# Mutating a minibinder against a PilZ domain

The binder covered a surface of a PilZ domain-containing protein from Erythrobacteraceae where strands and loops met a short stretch of helix. Two phenylalanines offered nonpolar contact there, among polar and charged side chains. The binder was a three-helix miniprotein of 65 residues. All structures here were computer models, and the binding outcomes were predicted from them, not measured.

Target sequence: MARGKMEKTTPPIGGMCEMEGRRVPVALRDLTAEGCSAEADCDWECDADFLQLKIADSIEINGRVLQHKGRRAAIRFFGQLHPAAIERLAAQAA

Starting binder: QKISKEELLNYINQLIKKLSKKAKKDKKKKKKYYRKLKILQQLLNEVFFNEDDIEEILSLIKKVL

Structure prediction before any mutation:
Amino acid sequence: MARGKMEKTTPPIGGMCEMEGRRVPVALRDLTAEGCSAEADCDWECDADFLQLKIADSIEINGRVLQHKGRRAAIRFFGQLHPAAIERLAAQAA
Amino acid sequence: QKISKEELLNYINQLIKKLSKKAKKDKKKKKKYYRKLKILQQLLNEVFFNEDDIEEILSLIKKVL
């Protein structure tokens, strides 16, 4: 009849983080207007004073790393995501 | 004589990058620099999503710096 069901998890939002000339693919979680959690495919080595984050290949914002542990980092945006950006991202998730 | 929207976006991004480095170097002024960075990022967003007056934006940038 049916095999066991694997629960679907909400996929993280894809992103690209540019720091000091390096482009690092990241998985973004807990996205708010002010920041997010980012997971890279390698350990974070420093607190970046400046990074550019491209969210879902469409929205760009500047920010910094507040703290990191292993492959995860907390990113704080310098400002806030524009309301139009939030609407665009919400539409893509739907 | 006038800069393009793309040139203005690049200019603001470079200012943000430069001020971020200063905030790291000068811990006494760190909160002041982050306040400026917040304003510059908001201006960048307005330029990106709106058809703003480039000269008005440049004037606002001068007041922030």
């Amino acid at each position: 009849m049916a095999r066991g069901k694997m629960e679907k998890t909400t996929p993280p939002i894809g992103g690209m983080c540019e720091m000091e000339g390096r482009r690092v693919p990241v998985a973004l979680r807990d996205l708010t207007a002010e920041g997010c959690s980012a997971e890279a495919d390698c350990d974070w080595e420093c607190d970046a004073d400046f990074l550019q984050l491209k969210i879902a290949d469409s929205i760009e914002i500047n920010g910094r790393v507040l703290q990191h542990k292993g492959r995860r980092a907390a990113i704080r945006f310098f400002g806030q995501l524009h309301p139009a950006a939030i609407e665009r991202l919400a539409a893509q998730a739907a | 004589q006038k800069i393009s929207k793309e040139e203005l976006l690049n200019y603001i991004n470079q200012l943000i990058k430069k001020l971020s480095k200063k905030a790291k170097k000068d811990k006494k002024k760190k909160k002041k620099y982050y306040r400026k960075l917040k304003i510059l990022q908001q201006l960048l967003n307005e330029v990106f999503f709106n058809e703003d007056d480039i000269e008005e934006i440049l004037s606002l940038i001068k007041k922030v710096l």

The binder's first helix lay over the target's Phe50 and Asn62, and its second ran past the target's Phe78 toward His82. Each mutant was made from the best design so far and compared with it.

Mutant 1. The binder received valine in place of Ser20, which touched the target's Phe50, and histidine in place of Asn45, which met its His82 and hydrogen-bonded to its Gln80 backbone. The predicted classification was strongly affinity-reducing. His45 bonded instead to the target's backbone at Glu60 and His82, while binder Ile16 lost the target's Phe78. The bulkier side chains may have shifted the helices.

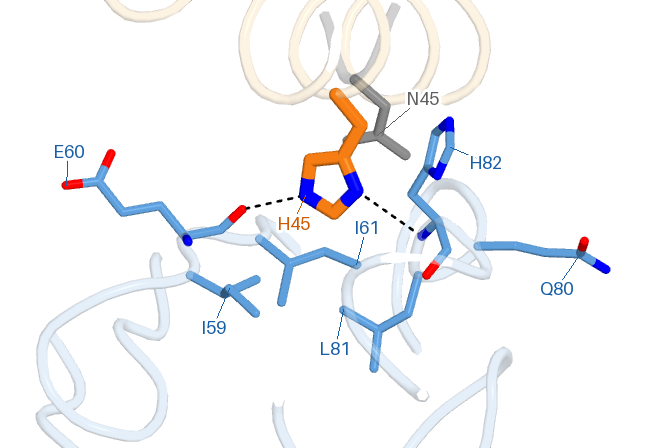
Histidine in place of Asn45 near target Glu60, Gln80 and His82, with the old side chain gray, the new one orange and target residues blue. Each close-up shows one of several predicted models, with close polar atoms joined by dashes; the text counts only contacts that most of the models share.

Mutant 2. Threonine went in place of Ile16, which lay against the target's Phe50, Asn62 and Phe78, and phenylalanine in place of Leu37, another neighbor of Phe78. Scored against the target, this variant showed a large loss in predicted affinity. No reliable binding position emerged. Threonine may have offered too little nonpolar surface, or the new ring may have crowded the patch.

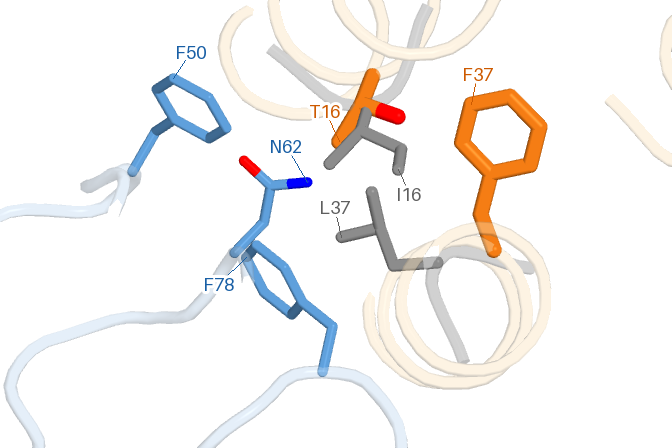
Threonine in place of Ile16 and phenylalanine in place of Leu37, laid onto the earlier pose beside target Phe50, Asn62 and Phe78.

Mutant 3. Tyrosine in place of Lys24 altered a salt-bridge partner of the target's Asp49. Histidine in place of Gln41 altered a residue that hydrogen-bonded to both the side chain and backbone of the target's Asn62. Applied to this binder, the pair was predicted to be highly detrimental. The complex could not be modeled with confidence. Tyrosine lacks lysine's charge, and histidine probably could not reproduce glutamine's bonds.

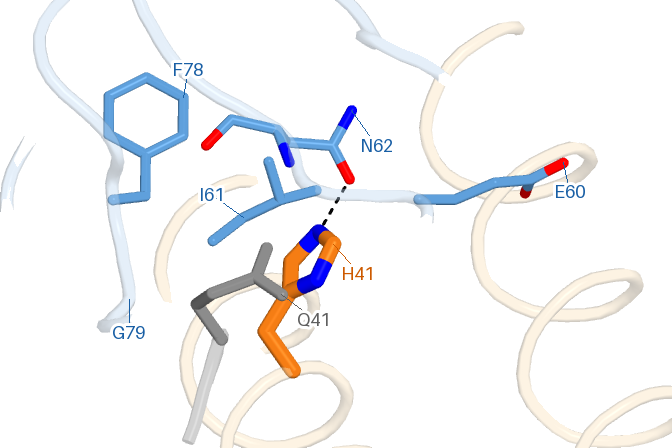
Histidine in place of Gln41, near target Ile61, Asn62 and Phe78.

Mutant 4. The only mutation was phenylalanine in place of Ile54, a third-helix residue with no lasting target contact. It was classified by prediction as affinity-enhancing and was carried forward. Phe54 made no lasting contact either, so the interface did not explain the gain; packing within the binder may have changed.

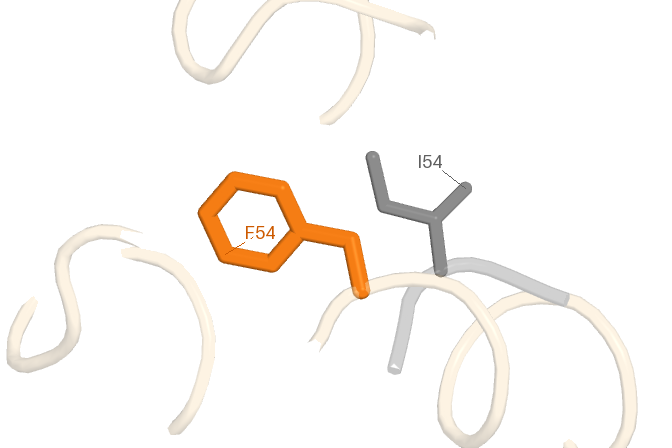
Phenylalanine in place of Ile54, with no target residue close enough to draw.

Mutant 5. Leucine went in place of Gln41, the partner of the target's Asn62, and glutamate in place of Phe48, which grazed the target's Ser58 and Arg88. Against the target, the variant showed a steep fall in computed affinity. Its placement was uncertain. Leucine's side chain cannot form hydrogen bonds, making the loss of glutamine's amide a plausible cause.

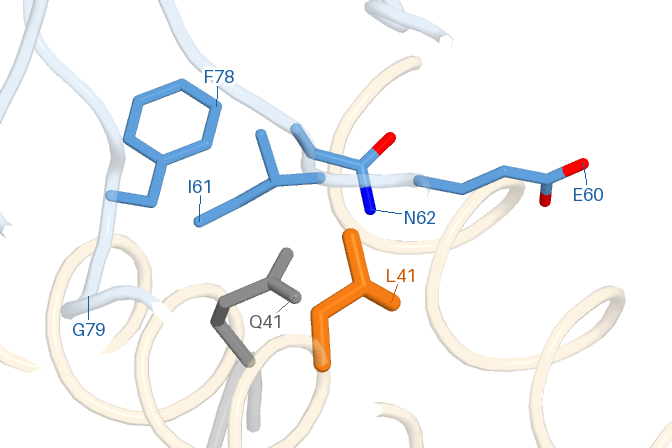
Leucine in place of Gln41, laid onto the earlier pose near target Ile61, Asn62 and Phe78.

Mutant 6. Glutamate in place of Phe48 appeared again, now with aspartate in place of Lys38, which only brushed the target's Phe78 and Gly79. The pair was predicted to be beneficial for binding, and both were kept. Asp38 formed a salt bridge with the target's Arg64 and a hydrogen bond to its Gly79 backbone, while Glu48 held no steady contact. Binder Lys24 and Lys30 gained salt bridges to the target's Glu20 and Asp49, respectively, although binder Asn13 lost its hydrogen bonds. An acid probably suited the neighborhood of Arg64 better than lysine had. Since Glu48 was tolerated here, Leu41 became the likelier culprit in mutant 5.

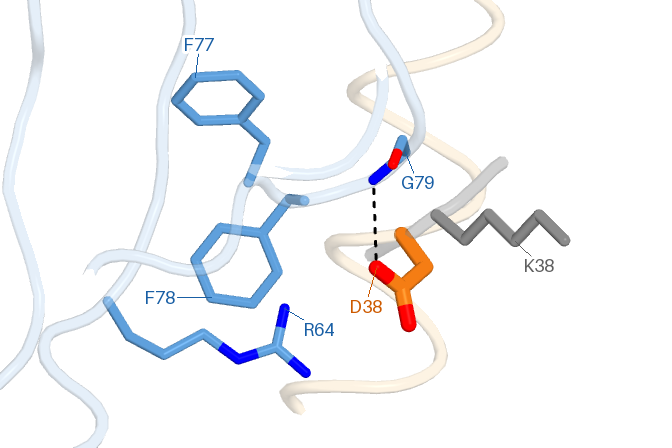
Aspartate in place of Lys38, beside target Arg64, Phe78 and Gly79.

Mutant 7. Arginine went in place of Glu46, which skimmed the target's His82, and lysine in place of Phe49, which rested on its His82, Ala84, Ala85 and Arg88. The computed classification was sharply affinity-reducing. No dependable complex was obtained. Removing a ring from the target's helix while adding positive charge near Arg88 could have been responsible.

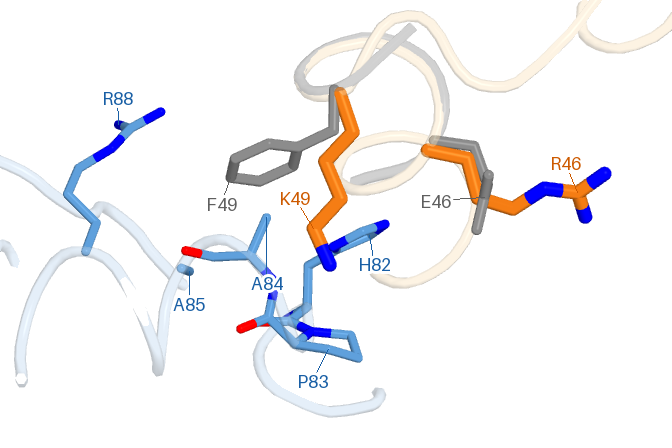
Lysine in place of Phe49 and arginine in place of Glu46, laid onto the earlier pose near target His82, Ala84, Ala85 and Arg88.

Mutant 8. The binder took alanine in place of Ser20, alanine in place of Leu37 and glutamate in place of Leu60. Ser20 had touched the target's Phe50, Leu37 both Phe50 and Phe78, and Leu60 nothing steadily. The variant showed a gain in predicted affinity, and all three mutations were retained. Ala20 reached both target rings, Ala37 kept Phe78, and binder Glu60 stayed off the interface. Binder Asn13 and Ile16 regained the target's Asn62, though the salt bridges from Lys24 to the target's Glu20 and from Lys30 to its Asp49 lapsed. Small side chains may have let the helices settle closer, but no mutation was tested alone.

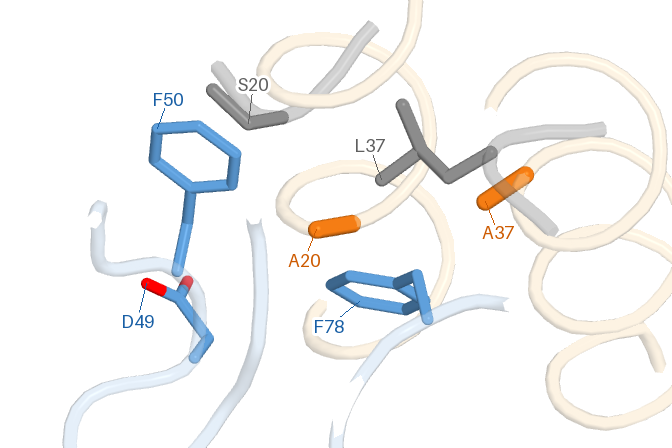
Alanine in place of Ser20 and of Leu37, near target Phe50 and Phe78.

Mutant 9. This combined tyrosine in place of Lys24, histidine in place of Gln42 and leucine in place of Asn50. The old residues had, respectively, touched the target's Asp49, bonded to its Gln80 backbone and grazed its His82. The set was predicted to be very detrimental to binding. Tyr24 hardly reached the target's Asp47 and Asp49, His42 rested on its Gly79 and Gln80 without the bond, and Leu50 had no steady partner. Weaker polar contacts at both ends of the site probably contributed.

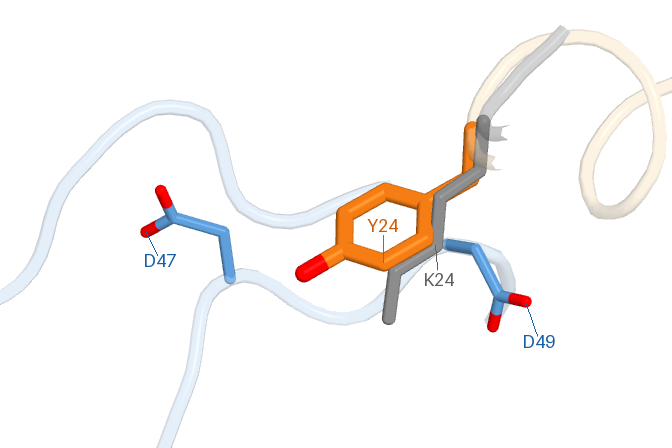
Tyrosine in place of Lys24, near target Asp47 and Asp49.

Mutant 10. Glutamate went in place of Ile16, which touched both target phenylalanines and Asn62, and valine in place of Asn45, which bonded to the target's Gln80 backbone. The prediction classed this as strongly affinity-reducing. Glu16 bonded to Asn62 but left both rings, Val45 lost the backbone bond, and binder Phe49 slipped off the target's Ala84 and Ala85. One new hydrogen bond apparently could not repay these losses.

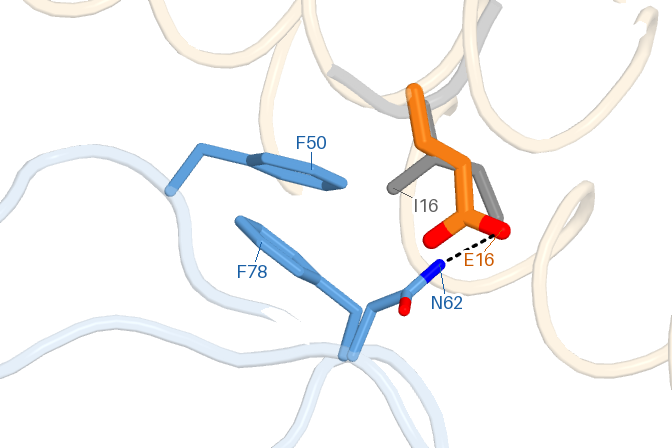
Glutamate in place of Ile16, beside target Phe50, Asn62 and Phe78.

Mutant 11. Valine in place of Ile16, at the same aromatic patch, came with proline in place of Lys24, a neighbor of the target's Asp49. Scored against the target, the variant suffered a large predicted loss in affinity. Val16 retained only the target's Asn62, and Pro24 had no stable contact. Valine may have been too short to reach the rings, and proline may have disturbed the first helix.

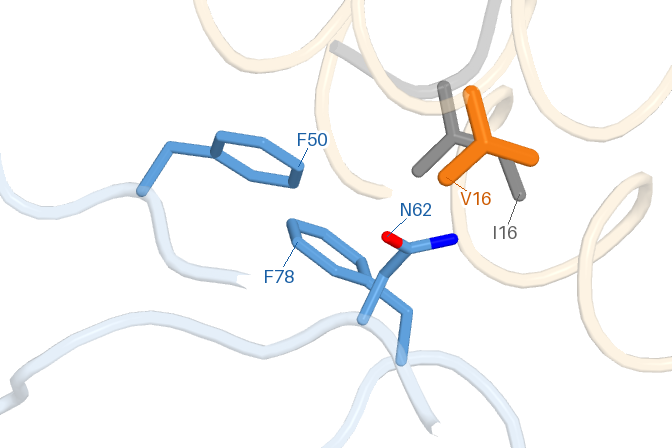
Valine in place of Ile16, beside target Phe50, Asn62 and Phe78.

Mutant 12. Phenylalanine went in place of Lys17, which lay on the target's Phe50, and glutamate in place of Asn50, a loop residue that just reached the target's His82. Together they were predicted to benefit binding, and both were carried forward. Phe17 kept the contact with Phe50, and Glu50 hydrogen-bonded to His82. Binder Lys24 and Lys30 recovered their salt bridges, while Ile16 and Ala20 lost the target's Phe78. Ring-against-ring packing, the new hydrogen bond, or both could have supplied the gain.

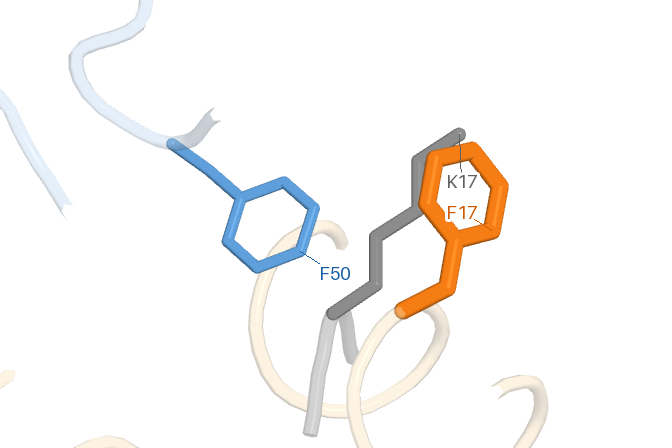
Phenylalanine in place of Lys17, beside target Phe50.

Mutant 13. Lysine in place of Glu6 and aspartate in place of Glu56 changed two binder residues with no regular target contact. The computed classification was essentially affinity-neutral, and neither was adopted. The new side chains also stayed clear of the target, which probably explained the indifference.

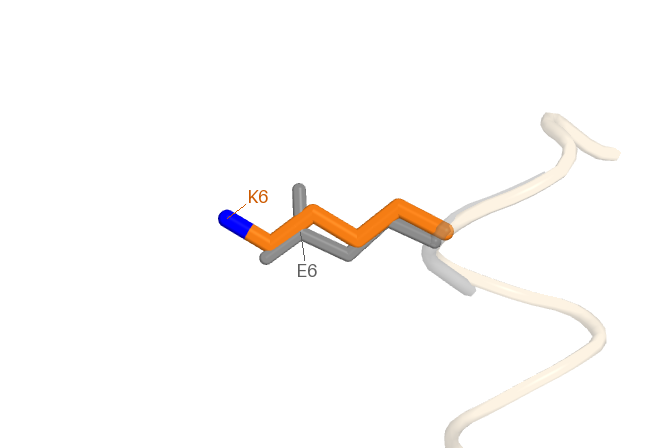
Lysine in place of Glu6, with no target residue within drawing range.

Mutant 14. Threonine went in place of Gln41, which bonded to the target's Asn62, and tyrosine in place of Phe49, which covered its His82, Ala84 and Ala85. The variant showed a large drop in modeled affinity. Tyr49 preserved those contacts, whereas Thr41 touched the target's Phe78 and Gly79 but made neither bond to Asn62. Threonine's short reach seemed the likelier problem, though tyrosine's hydroxyl could also have carried a cost.

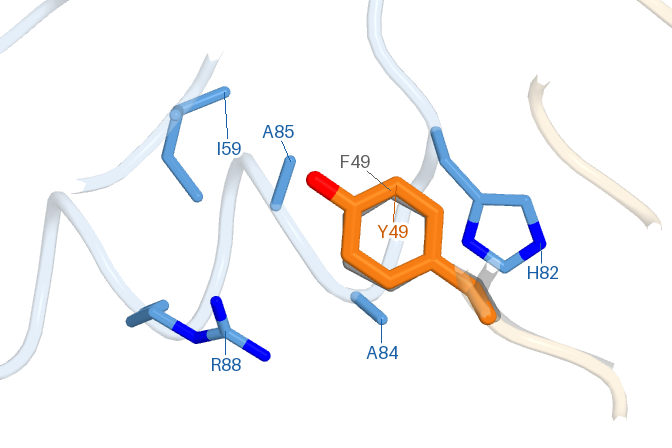
Tyrosine in place of Phe49, near target His82, Ala84 and Ala85.

Mutant 15. The binder received lysine in place of Asn13, which hydrogen-bonded to the target's Asn62, and tyrosine in place of Lys30, which paired with its Asp49. This was predicted to be highly detrimental to binding. Lys13 formed a salt bridge with the target's Glu60, and Tyr30 hydrogen-bonded to Asp49. However, binder Asp38 lost its bridge to the target's Arg64, and Gln41 its bond to the Asn62 backbone. The new contacts seemed to come at the expense of the existing polar network.

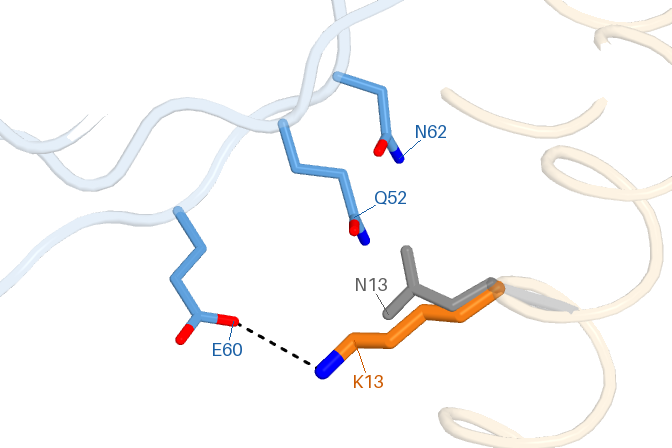
Lysine in place of Asn13, near target Gln52, Glu60 and Asn62.

Mutant 16. Asparagine went in place of Ile16 and leucine in place of Ala20; both old residues touched the target's Phe50, and Ile16 also its Asn62. The predicted classification was severely affinity-reducing. Leu20 reached Phe50 and Phe78, but Asn16 scarcely met Asn62, and binder Asn13 lost its bond there. Extra bulk at position 20 apparently could not replace the isoleucine and may have displaced the helix.

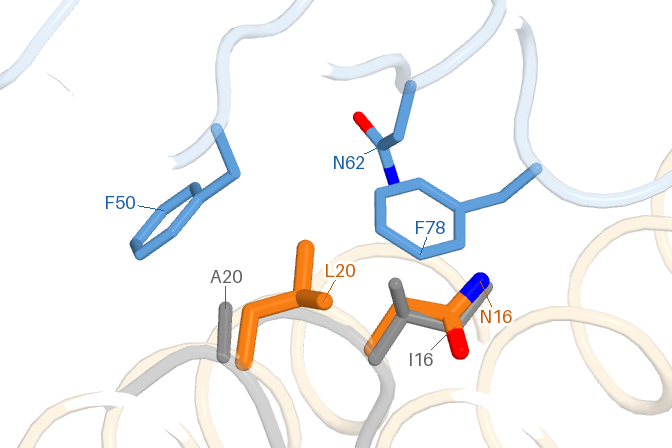
Leucine in place of Ala20 and asparagine in place of Ile16, near target Phe50, Asn62 and Phe78.

Mutant 17. Asparagine in place of Phe17 changed the ring lying on the target's Phe50, and histidine in place of Phe49 the one lying on its His82, Ala84 and Ala85. Against the target, the variant showed a major loss in computed affinity. Asn17 still touched Phe50, but His49 held only His82, and binder Glu50 lost its hydrogen bond. Smaller, more polar side chains probably covered these patches less well.

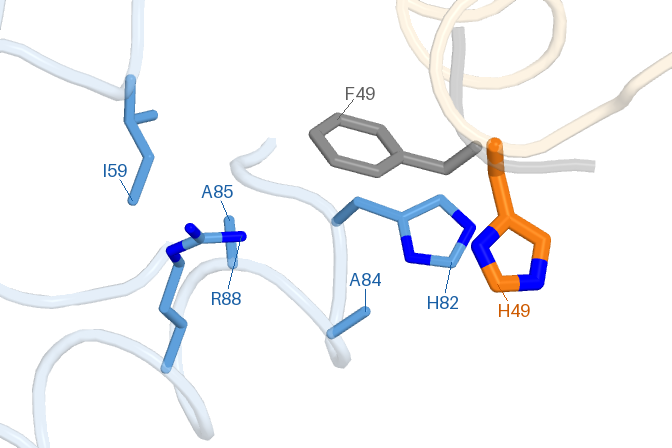
Histidine in place of Phe49, near target His82, Ala84 and Ala85.

Mutant 18. Isoleucine went in place of Ala20, next to the target's Phe50, with alanine in place of Glu60 and valine in place of Ile61, both away from the interface on the binder's third helix. The combination was predicted to be detrimental to binding. Ile20 touched both target phenylalanines, but binder Ile16 lost the target's Asn62. Bulk at position 20 may again have nudged the helix, although the distant mutations could have mattered too.

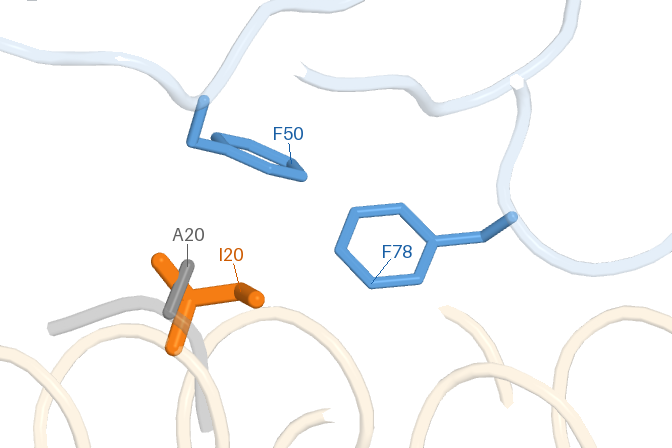
Isoleucine in place of Ala20, beside target Phe50 and Phe78.

Mutant 19. Phenylalanine went in place of Tyr34, which hydrogen-bonded to the target's Asp49 and touched its Arg64 and Phe78, and arginine in place of Glu50, the partner of the target's His82. The prediction classed the pair as strongly affinity-reducing. Phe34 kept Arg64 and Phe78 but lost Asp49, Arg50 found no steady partner, and the salt bridges of binder Lys24 and Lys30 disappeared. Losing a hydrogen bond at each end probably loosened the complex.

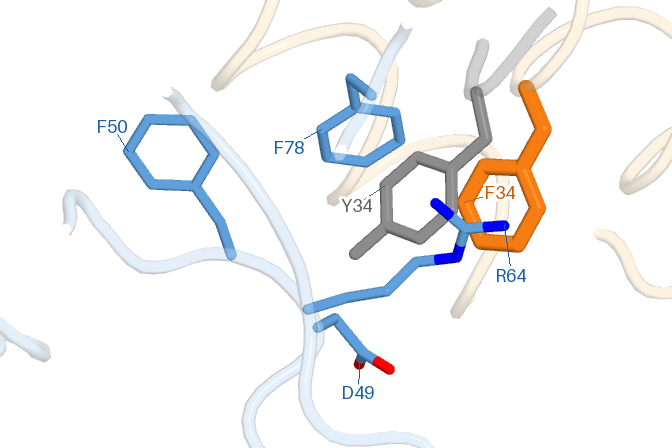
Phenylalanine in place of Tyr34, near target Asp49, Arg64 and Phe78.

The best design overall was mutant 12, with a confidently modeled interface and far better predicted binding than the starting binder. It had accumulated Phe17, Ala20, Ala37, Asp38, Glu48, Glu50, Phe54 and Glu60.

Final binder: QKISKEELLNYINQLIFKLAKKAKKDKKKKKKYYRKADILQQLLNEVEFEEDDFEEILSEIKKVL

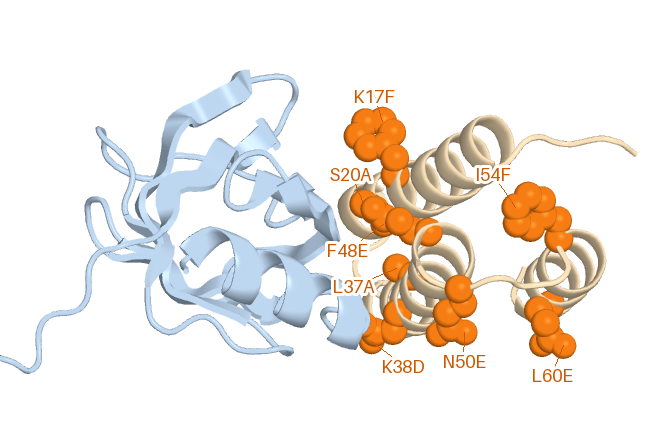
The final complex, with the target pale blue, the binder pale orange and side chains that differ from the start as orange spheres.

Most mutations came in groups, so the preferences at single positions remained inferences. Around the target's Phe50 and Phe78, the predictions favored nonpolar binder side chains of the proper size: isoleucine at 16, phenylalanine at 17 and alanine at 20 and 37. They also favored phenylalanine at 49, over the target's His82, Ala84 and Ala85.

Among polar contacts, they favored binder Gln41 and Asn13 at the target's Asn62, and Asn45 at its Gln80 backbone. Acidic residues suited binder positions 38 and 50, facing the target's Arg64 and His82, while binder Lys24, Lys30 and Tyr34 suited the acidic edge formed by its Glu20 and Asp49.

The predictions argued against shortening Ile16 or making it polar, adding bulk at 20, replacing Gln41 or Asn45, and putting positive charge at 49 or 50. Overall, they favored close nonpolar packing on the target's two phenylalanines with the surrounding hydrogen bonds and salt bridges intact.